The target was a SPOR domain-containing protein.

Target sequence: MKKLVLFLLTLLMLTPLYAGKKKESYSIPDALTQEIKAWPKDQLEYLASVYLELGKQFYTLASEKKKGSEKYQKDSKACFFYAIQVYPIGPSALEAKKILKENWEIIIP

Starting minibinder sequence: SEEEEEDDEIRRFRFELVEELALAMIAERRSKPGPDAPLDYDAIKERVIRENPKKYRKVQRFFREQQQ

Predicted structure:
């Protein structure tokens, strides 16, 4: 078991594209998502609200840019998904779900 | 192009600053005597800005210019 885990970690470190793609996501790593599970509701809601605000800023940029609008739309959607992932029952997640539905017909239950 | 590269850099810096905020919240939580101790979000934001001044200034300037 430990040798297999060590081999898999070594293979991941030898895969520069994998490491580079994680950096290109520009989001909270999956390990941090596990860490925040124990956070109180107000701290979860605060972080979700930061992602919601960032998503709105990217949305505005997508609407105003002549070039690169698709990149900002993708980033906006990602931020709204992250706000929902952080704290799905809070007010920031509810607003993010509404925006996703209204602008892209994406339904998150 | 140089414009596309600057846009990509600013987008990356925005995400990285939020990641740094989450890390600062984790650190602040761990320095408190208990899990229910309140966090000082203004102090946490100041820490992120102080530790990432070039990223913050580039992001802030870029957004100011886009809104004009």
């Amino acid at each position: 078991m430990k040798k297999l885990v060590l081999f898999l970690l070594t293979l991941l470190m030898l895969t520069p594209l994998y490491a580079g793609k994680k950096k290109e996501s520009y989001s909270i790593p999956d390990a941090l998502t596990q860490e925040i599970k124990a956070w109180p509701k107000d701290q979860l809601e605060y972080l979700a609200s930061v992602y919601l605000e960032l998503g709105k800023q990217f949305y505005t940029l997508a609407s105003e840019k002549k070039k690169g609008s698709e990149k900002y739309q993708k980033d906006s959607k990602a931020c709204f998904f992250y706000a929902i992932q952080v704290y799905p029952i809070g007010p920031s997640a509810l607003e993010a779900k509404k925006i996703l539905k209204e602008n892209w017909e994406i339904i998150i239950p | 192009s140089e414009e596309e590269e600057e846009d990509d850099e600013i987008r990356r810096f925005r995400f990285e600053l939020v990641e740094e905020l989450a890390l600062a919240m984790i650190a602040e939580r761990r320095s408190k005597p208990g899990p229910d101790a309140p966090l000082d979000y203004d102090a946490i934001k100041e820490r992120v800005i102080r530790e990432n001044p070039k990223k913050y200034r580039k992001v802030q300037r870029f957004f100011r210019e886009q809104q004009q």

All structures and binding effects described here were predicted by computation, and none was measured.

The first mutant carried Y41F in binder helix 2, and predicted affinity fell sharply relative to the template (the best design so far, here the starting sequence). Binder Y41 had packed against target Y46, whereas the mutant could not be placed reliably on the target. Phenylalanine keeps the ring and lacks only the hydroxyl, which suggested that this polar group mattered, although the packing contact alone did not show why.

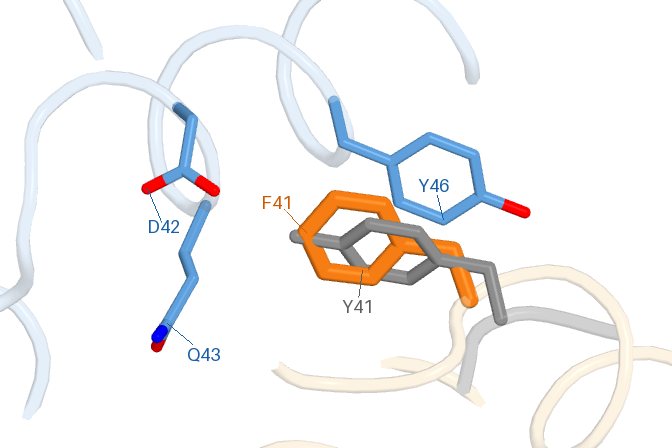
Binder mutation Y41F, with the old side chain in gray, the new one in orange, and target D42, Q43 and Y46 in blue. Each close-up shows one of several predicted models, with close polar atoms joined by dashes; the description keeps to bonds found in a majority of the models.

Combining R11M and R29I in helix 1 with Y41F had a strongly negative predicted effect. Binder R11 had formed a salt bridge with target D75 and lain against K71 and Y72, while binder R29 had packed against target W39 and Q43 and hydrogen-bonded to the latter. Hydrophobic replacements cannot make those polar bonds, and no dependable complex emerged. Because Y41F was damaging alone, the cost of losing either arginine remained unknown.

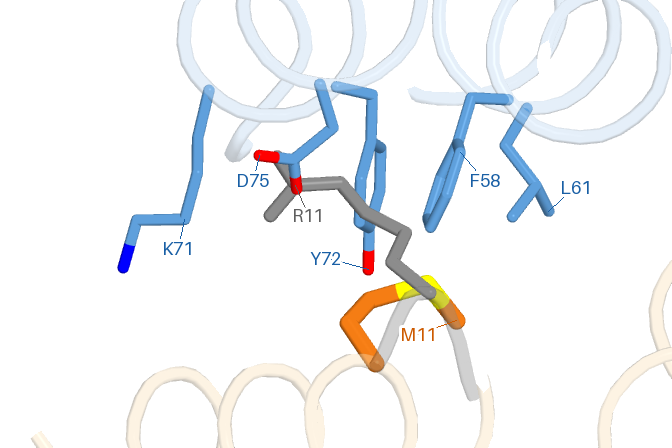
Binder mutation R11M beside target K71, Y72 and D75.

With K45F in helix 2, the modelled interface deteriorated severely. Binder K45 had only grazed target Y46, yet replacing its flexible, charged side chain with an aromatic ring left the binding arrangement uncertain. So marginal a contact did not explain the loss.

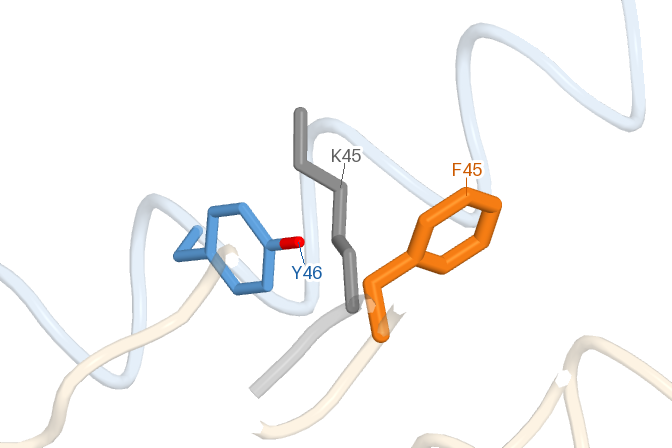
Binder mutation K45F near target Y46.

V18Q, in the middle of helix 1, brought a steep fall in predicted affinity. Binder V18 had rested against target V50 and Y51, and the mutant had no well-defined position on the target. A glutamine amide needs hydrogen-bond partners to compensate for leaving water, and this largely hydrophobic patch probably suited the compact, nonpolar valine better.

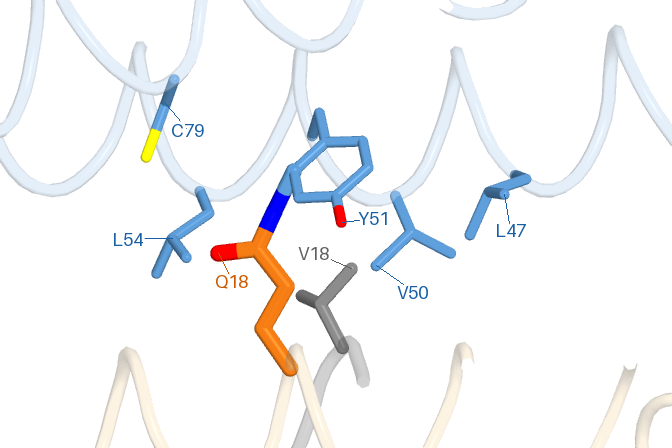
Binder mutation V18Q among target L47, V50, Y51 and L54.

The predicted effect of M25Q, farther along helix 1, was strongly negative. Binder M25 had fitted against target W39, Q43 and Y46, but no convincing complex was obtained with glutamine. The two side chains are similar in length, so the likely problem was polarity: the methionine thioether packs well against aromatic rings, whereas an amide is costly to bury.

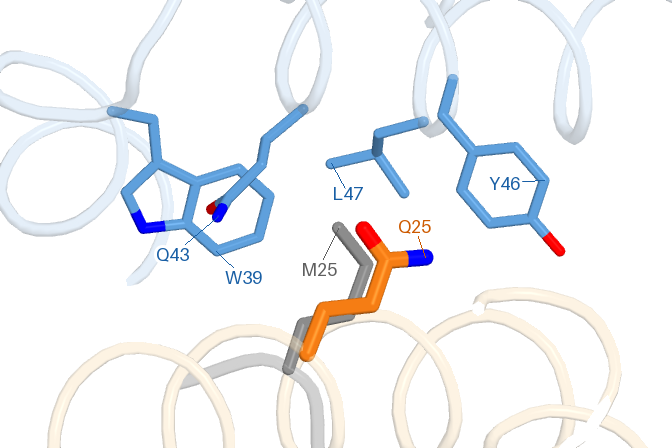
Binder mutation M25Q with target W39, Q43, Y46 and L47.

When F63L was introduced into helix 3, predicted affinity rose greatly, and the mutant became the template. Binder F63 had contacted target Q57 and L61, while the smaller leucine made no lasting contact. The binder shifted, also separating binder F62 from target L61 and binder F15 from target L54. These losses did not explain the gain, though removing the bulky ring may have let the binder settle more favorably as a whole.

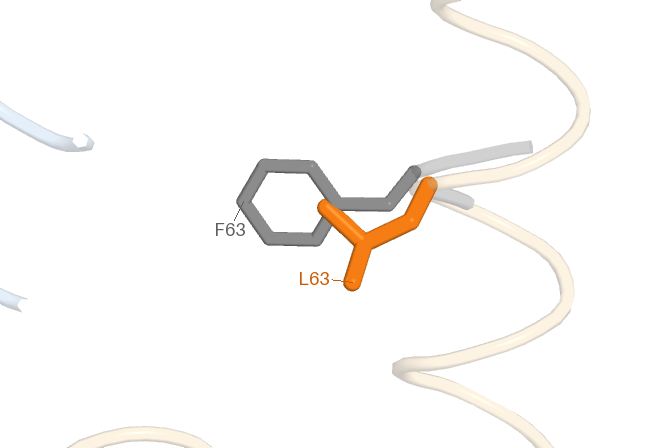
Binder mutation F63L, with the old binder laid onto the new pose.

The next mutant combined A22R in helix 1 with K45R and E51W in helix 2, and the modelled interface deteriorated markedly. Binder R22 touched target L32 and L47, as alanine had, but brought a large, charged group to those leucines. Neither R45 nor W51 of the binder engaged the target steadily. The binder moved, and its R29 stopped packing against target Q43. A mismatch at position 22 was plausible, although it was not tested separately.

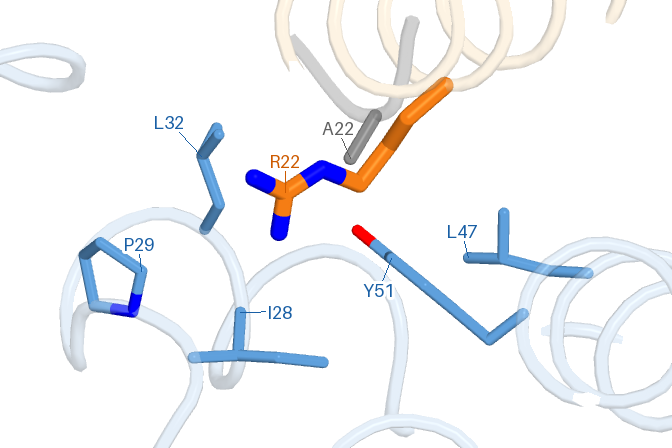
Binder mutation A22R near target L32, L47 and Y51.

Predicted affinity fell with Q66R, near the end of helix 3. Binder Q66 had only brushed target L61 and K65. Arginine packed against L61 and formed a salt bridge with target E64, and binder R11 gained contact with target F58. However, the new positive charge also lay close to target K65, and that repulsion may have outweighed the added contacts.

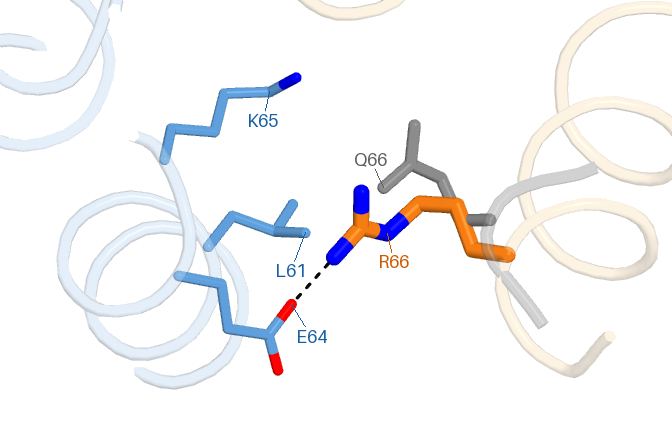
Binder mutation Q66R beside target L61, E64 and K65.

R14I in helix 1 had a large negative predicted effect. Isoleucine preserved packing against target L54 and F58 but lost the hydrogen bond to target Q57. The binder also shifted, its R29 leaving target Q43 for P40 and the backbone of A38. Arginine appeared to serve two purposes at position 14, covering hydrophobic residues with its long stem while its tip reached a polar partner.

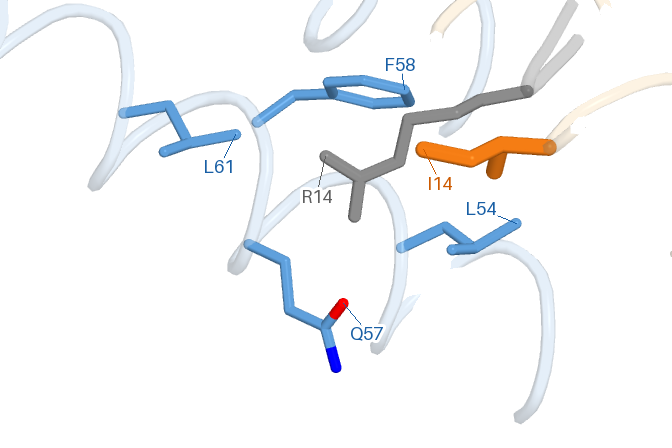
Binder mutation R14I with target L54, Q57 and F58.

For the mutant bearing E19Q and A22L in helix 1 and K45Q in helix 2, predicted affinity fell. Binder residue 19, formerly just touching target Y51, now lay against target L12 and M13. Binder L22 kept target L32 but exchanged L47 for W39, and binder Q45 hydrogen-bonded to target Y46. Further packing appeared elsewhere, including binder E16 against target M13. The added contacts did not account for the decline, and no single mutation could be blamed.

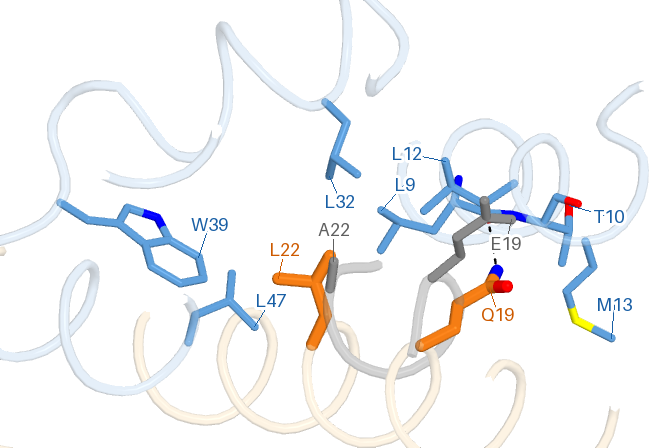
Binder mutations A22L and E19Q with target L12, M13, L32, W39 and L47.

M25Q was then combined with A43E in helix 2 and Y56D in helix 3, and the modelled interface deteriorated severely. The mutant could not be positioned with confidence. Of the replaced binder residues, only M25 had made steady contacts, with target W39, Q43 and Y46. The result agreed with that of M25Q alone, although the two new acidic residues might also have contributed.

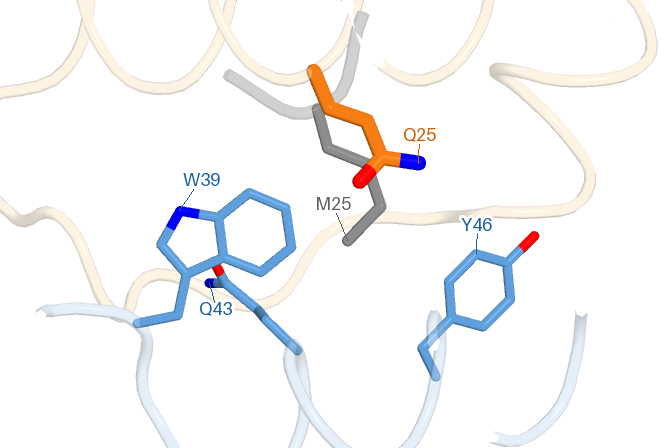
Binder mutation M25Q near target W39, Q43 and Y46, with the mutant laid onto the earlier design's pose.

The charge reversal E19K in helix 1 made predicted affinity fall sharply. In place of a glancing contact with target Y51, binder K19 packed against target L14 and T15, its backbone hydrogen-bonded to that of target M13, and the binder changed position. Both mutants lacking E19 had thus engaged the target's hydrophobic N-terminal stretch, so the glutamate may have discouraged a less favorable arrangement.

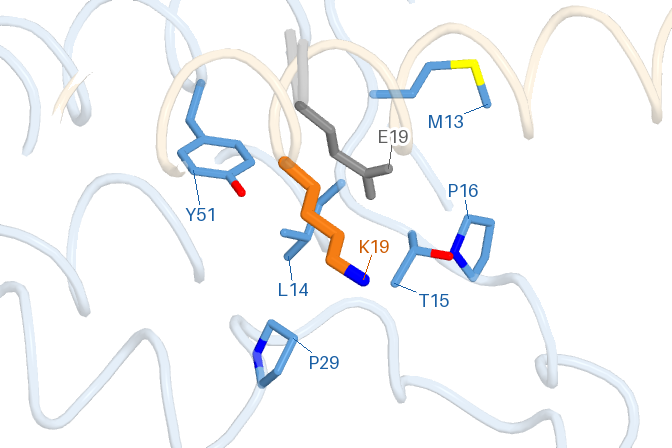
Binder mutation E19K with target M13, L14, T15 and Y51.

With I26A, late in helix 1, the modelled interface improved, and this mutation joined F63L in the template. Alanine still touched target E35 and W39. Binder F15 regained target L54, binder E19 met target P29, and binder R29 packed against target P40 instead of W39 and Q43, while the salt bridge from binder E4 to target K71 was lost. The smaller side chain may have let helix 1 seat more comfortably, and alanine also favors helices more than branched isoleucine does.

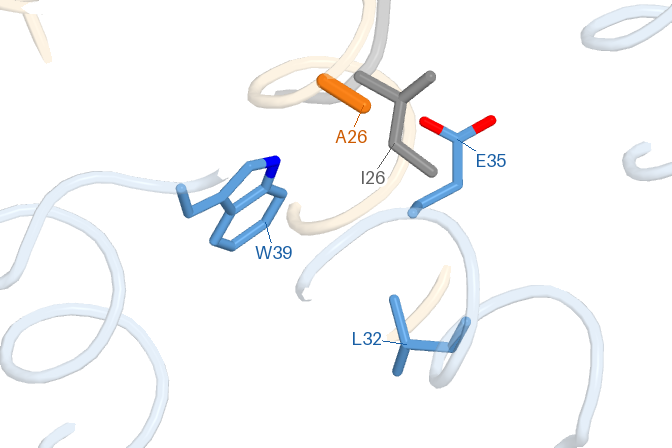
Binder mutation I26A beside target L32, E35 and W39.

Together, R12M and L21I in helix 1 and Y41W in helix 2 had a strongly negative predicted effect. Binder L21 had packed against target V50, binder Y41 had touched target Q43 and Y46, and binder R12 had lacked a regular partner. The mutant gave no trustworthy binding geometry. Tryptophan, like phenylalanine, lacks the tyrosine hydroxyl, but its effect could not be separated from those of the other mutations.

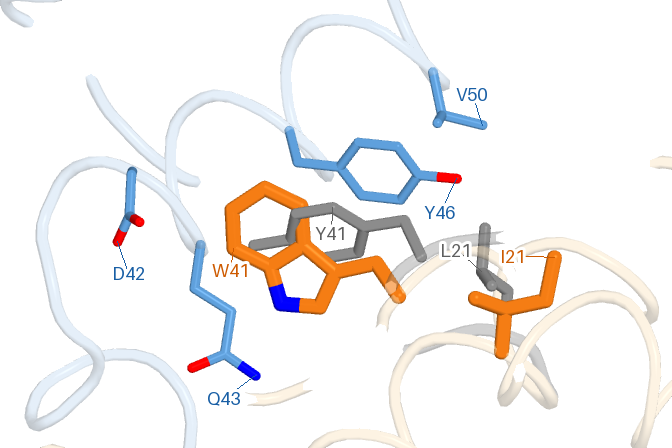
Binder mutations Y41W and L21I with target D42, Q43, Y46 and V50.

Predicted affinity fell steeply with R12F alone. Neither side chain made a persistent target contact, yet binder F15, E19 and A22 lost their packing against target L54, P29 and L32, respectively. The effect therefore seemed indirect, reaching positions well along helix 1.

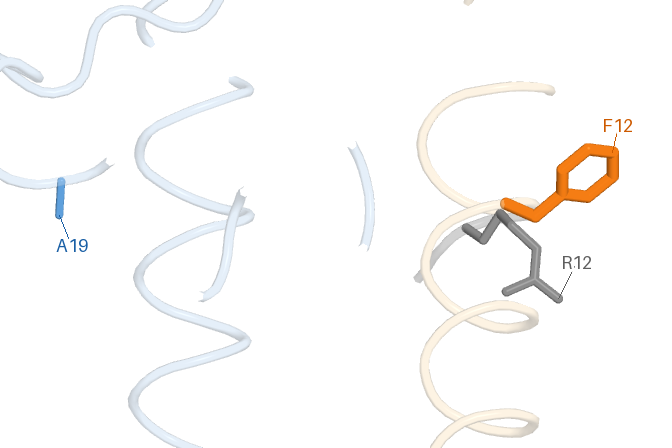
Binder mutation R12F near target A19.

Placing leucine at the same site, R12L, made the modelled interface deteriorate greatly. Binder L12 had no steady partner either. Binder Y41 gained packing against target D42, and binder D42 a hydrogen bond to target Y46, but the hydrogen bond from binder R14 to target Q57 disappeared, as did packing by binder E19 and L39. Every hydrophobic replacement of R12 had accompanied a large loss, suggesting a role in the binder's charge balance or helix stability that direct contacts did not reveal.

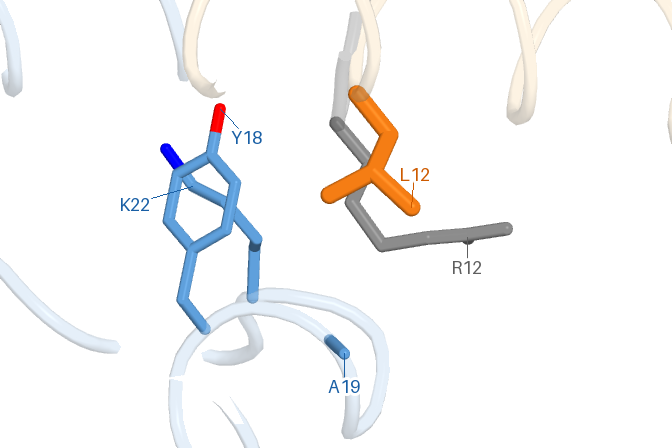
Binder mutation R12L near target Y18, A19 and K22.

The combination of E5K and F15M in helix 1 with K32A in the following loop had a positive predicted effect, and all three entered the template. Binder M15 retained target F58, C79 and Y82 while giving up L54 and D75. Binder M25 gained target L47, and binder R29 again packed against target W39 and Q43, although binder E19, A26 and L39 lost some packing. Flexible methionine may have fitted the patch better than a rigid ring. Binder positions 5 and 32 stayed clear of steady contact, but their charge changes could also have contributed.

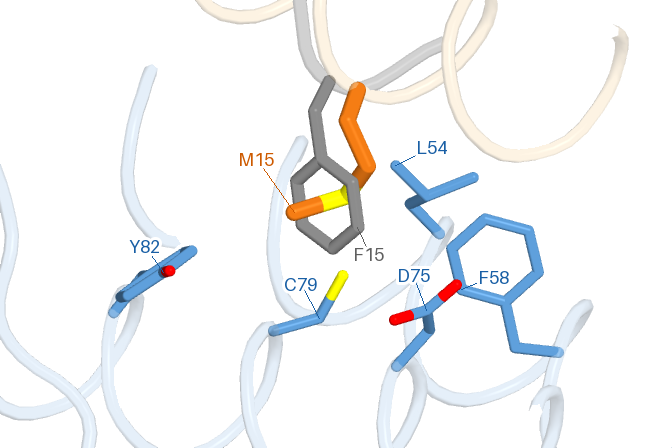
Binder mutation F15M among target L54, F58, D75, C79 and Y82.

The loop mutation D36E left predicted affinity essentially unchanged, and the template was kept. Both acidic side chains merely skimmed target P40, so an extra methylene group apparently made little difference at this edge of the interface.

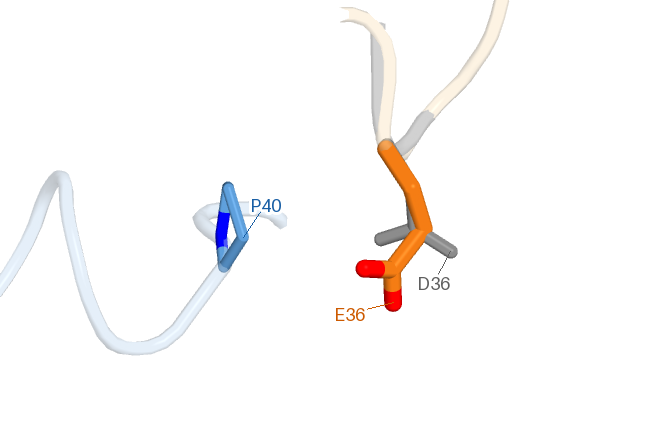
Binder mutation D36E beside target P40.

The best design overall carried E5K, F15M, I26A, K32A and F63L. Its interface was modelled with confidence, and its predicted affinity was far above that of the starting binder.

Final sequence: SEEEKEDDEIRRFRMELVEELALAMAAERRSAPGPDAPLDYDAIKERVIRENPKKYRKVQRFLREQQQ

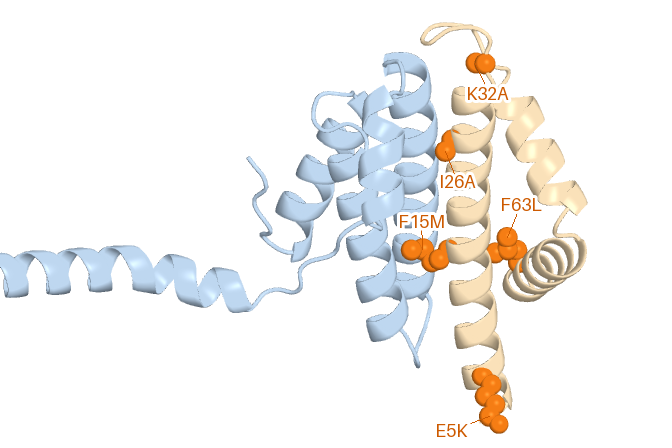
The whole final complex, with the target in pale blue, the binder in pale orange, and side chains that differ from the start as orange spheres.

For this target, the predictions favored a binder whose first helix presented a hydrophobic strip of modestly sized side chains. Binder M15 met target F58, C79 and Y82; binder V18 and L21 covered the region around target V50; and binder M25 lay against target W39, Q43, Y46 and L47. Alanine suited binder position 22, beside target L32 and L47, and position 26, beside target E35.

Polar contacts framed this strip in the favored design. Binder R14 and R29 combined packing with hydrogen bonds to target Q57 and Q43, respectively. Salt bridges joined binder E4 and D8 to target K71, binder D7 to target K65, binder R11 to target D75, and binder R30 to target E35, though none was tested in isolation. In helix 2, tyrosine was preferred at position 41, where it packed against target Y46 and, in the final model, hydrogen-bonded to target D42. In helix 3, leucine was preferred to phenylalanine at position 63, even at the cost of contacts.

The predictions disfavored glutamine at binder positions 18 and 25, removal of the Y41 hydroxyl, and hydrophobic replacements for binder R12, R14 or K45. They also argued against a positive charge at binder position 19 or 66, even where it created new contacts with the target.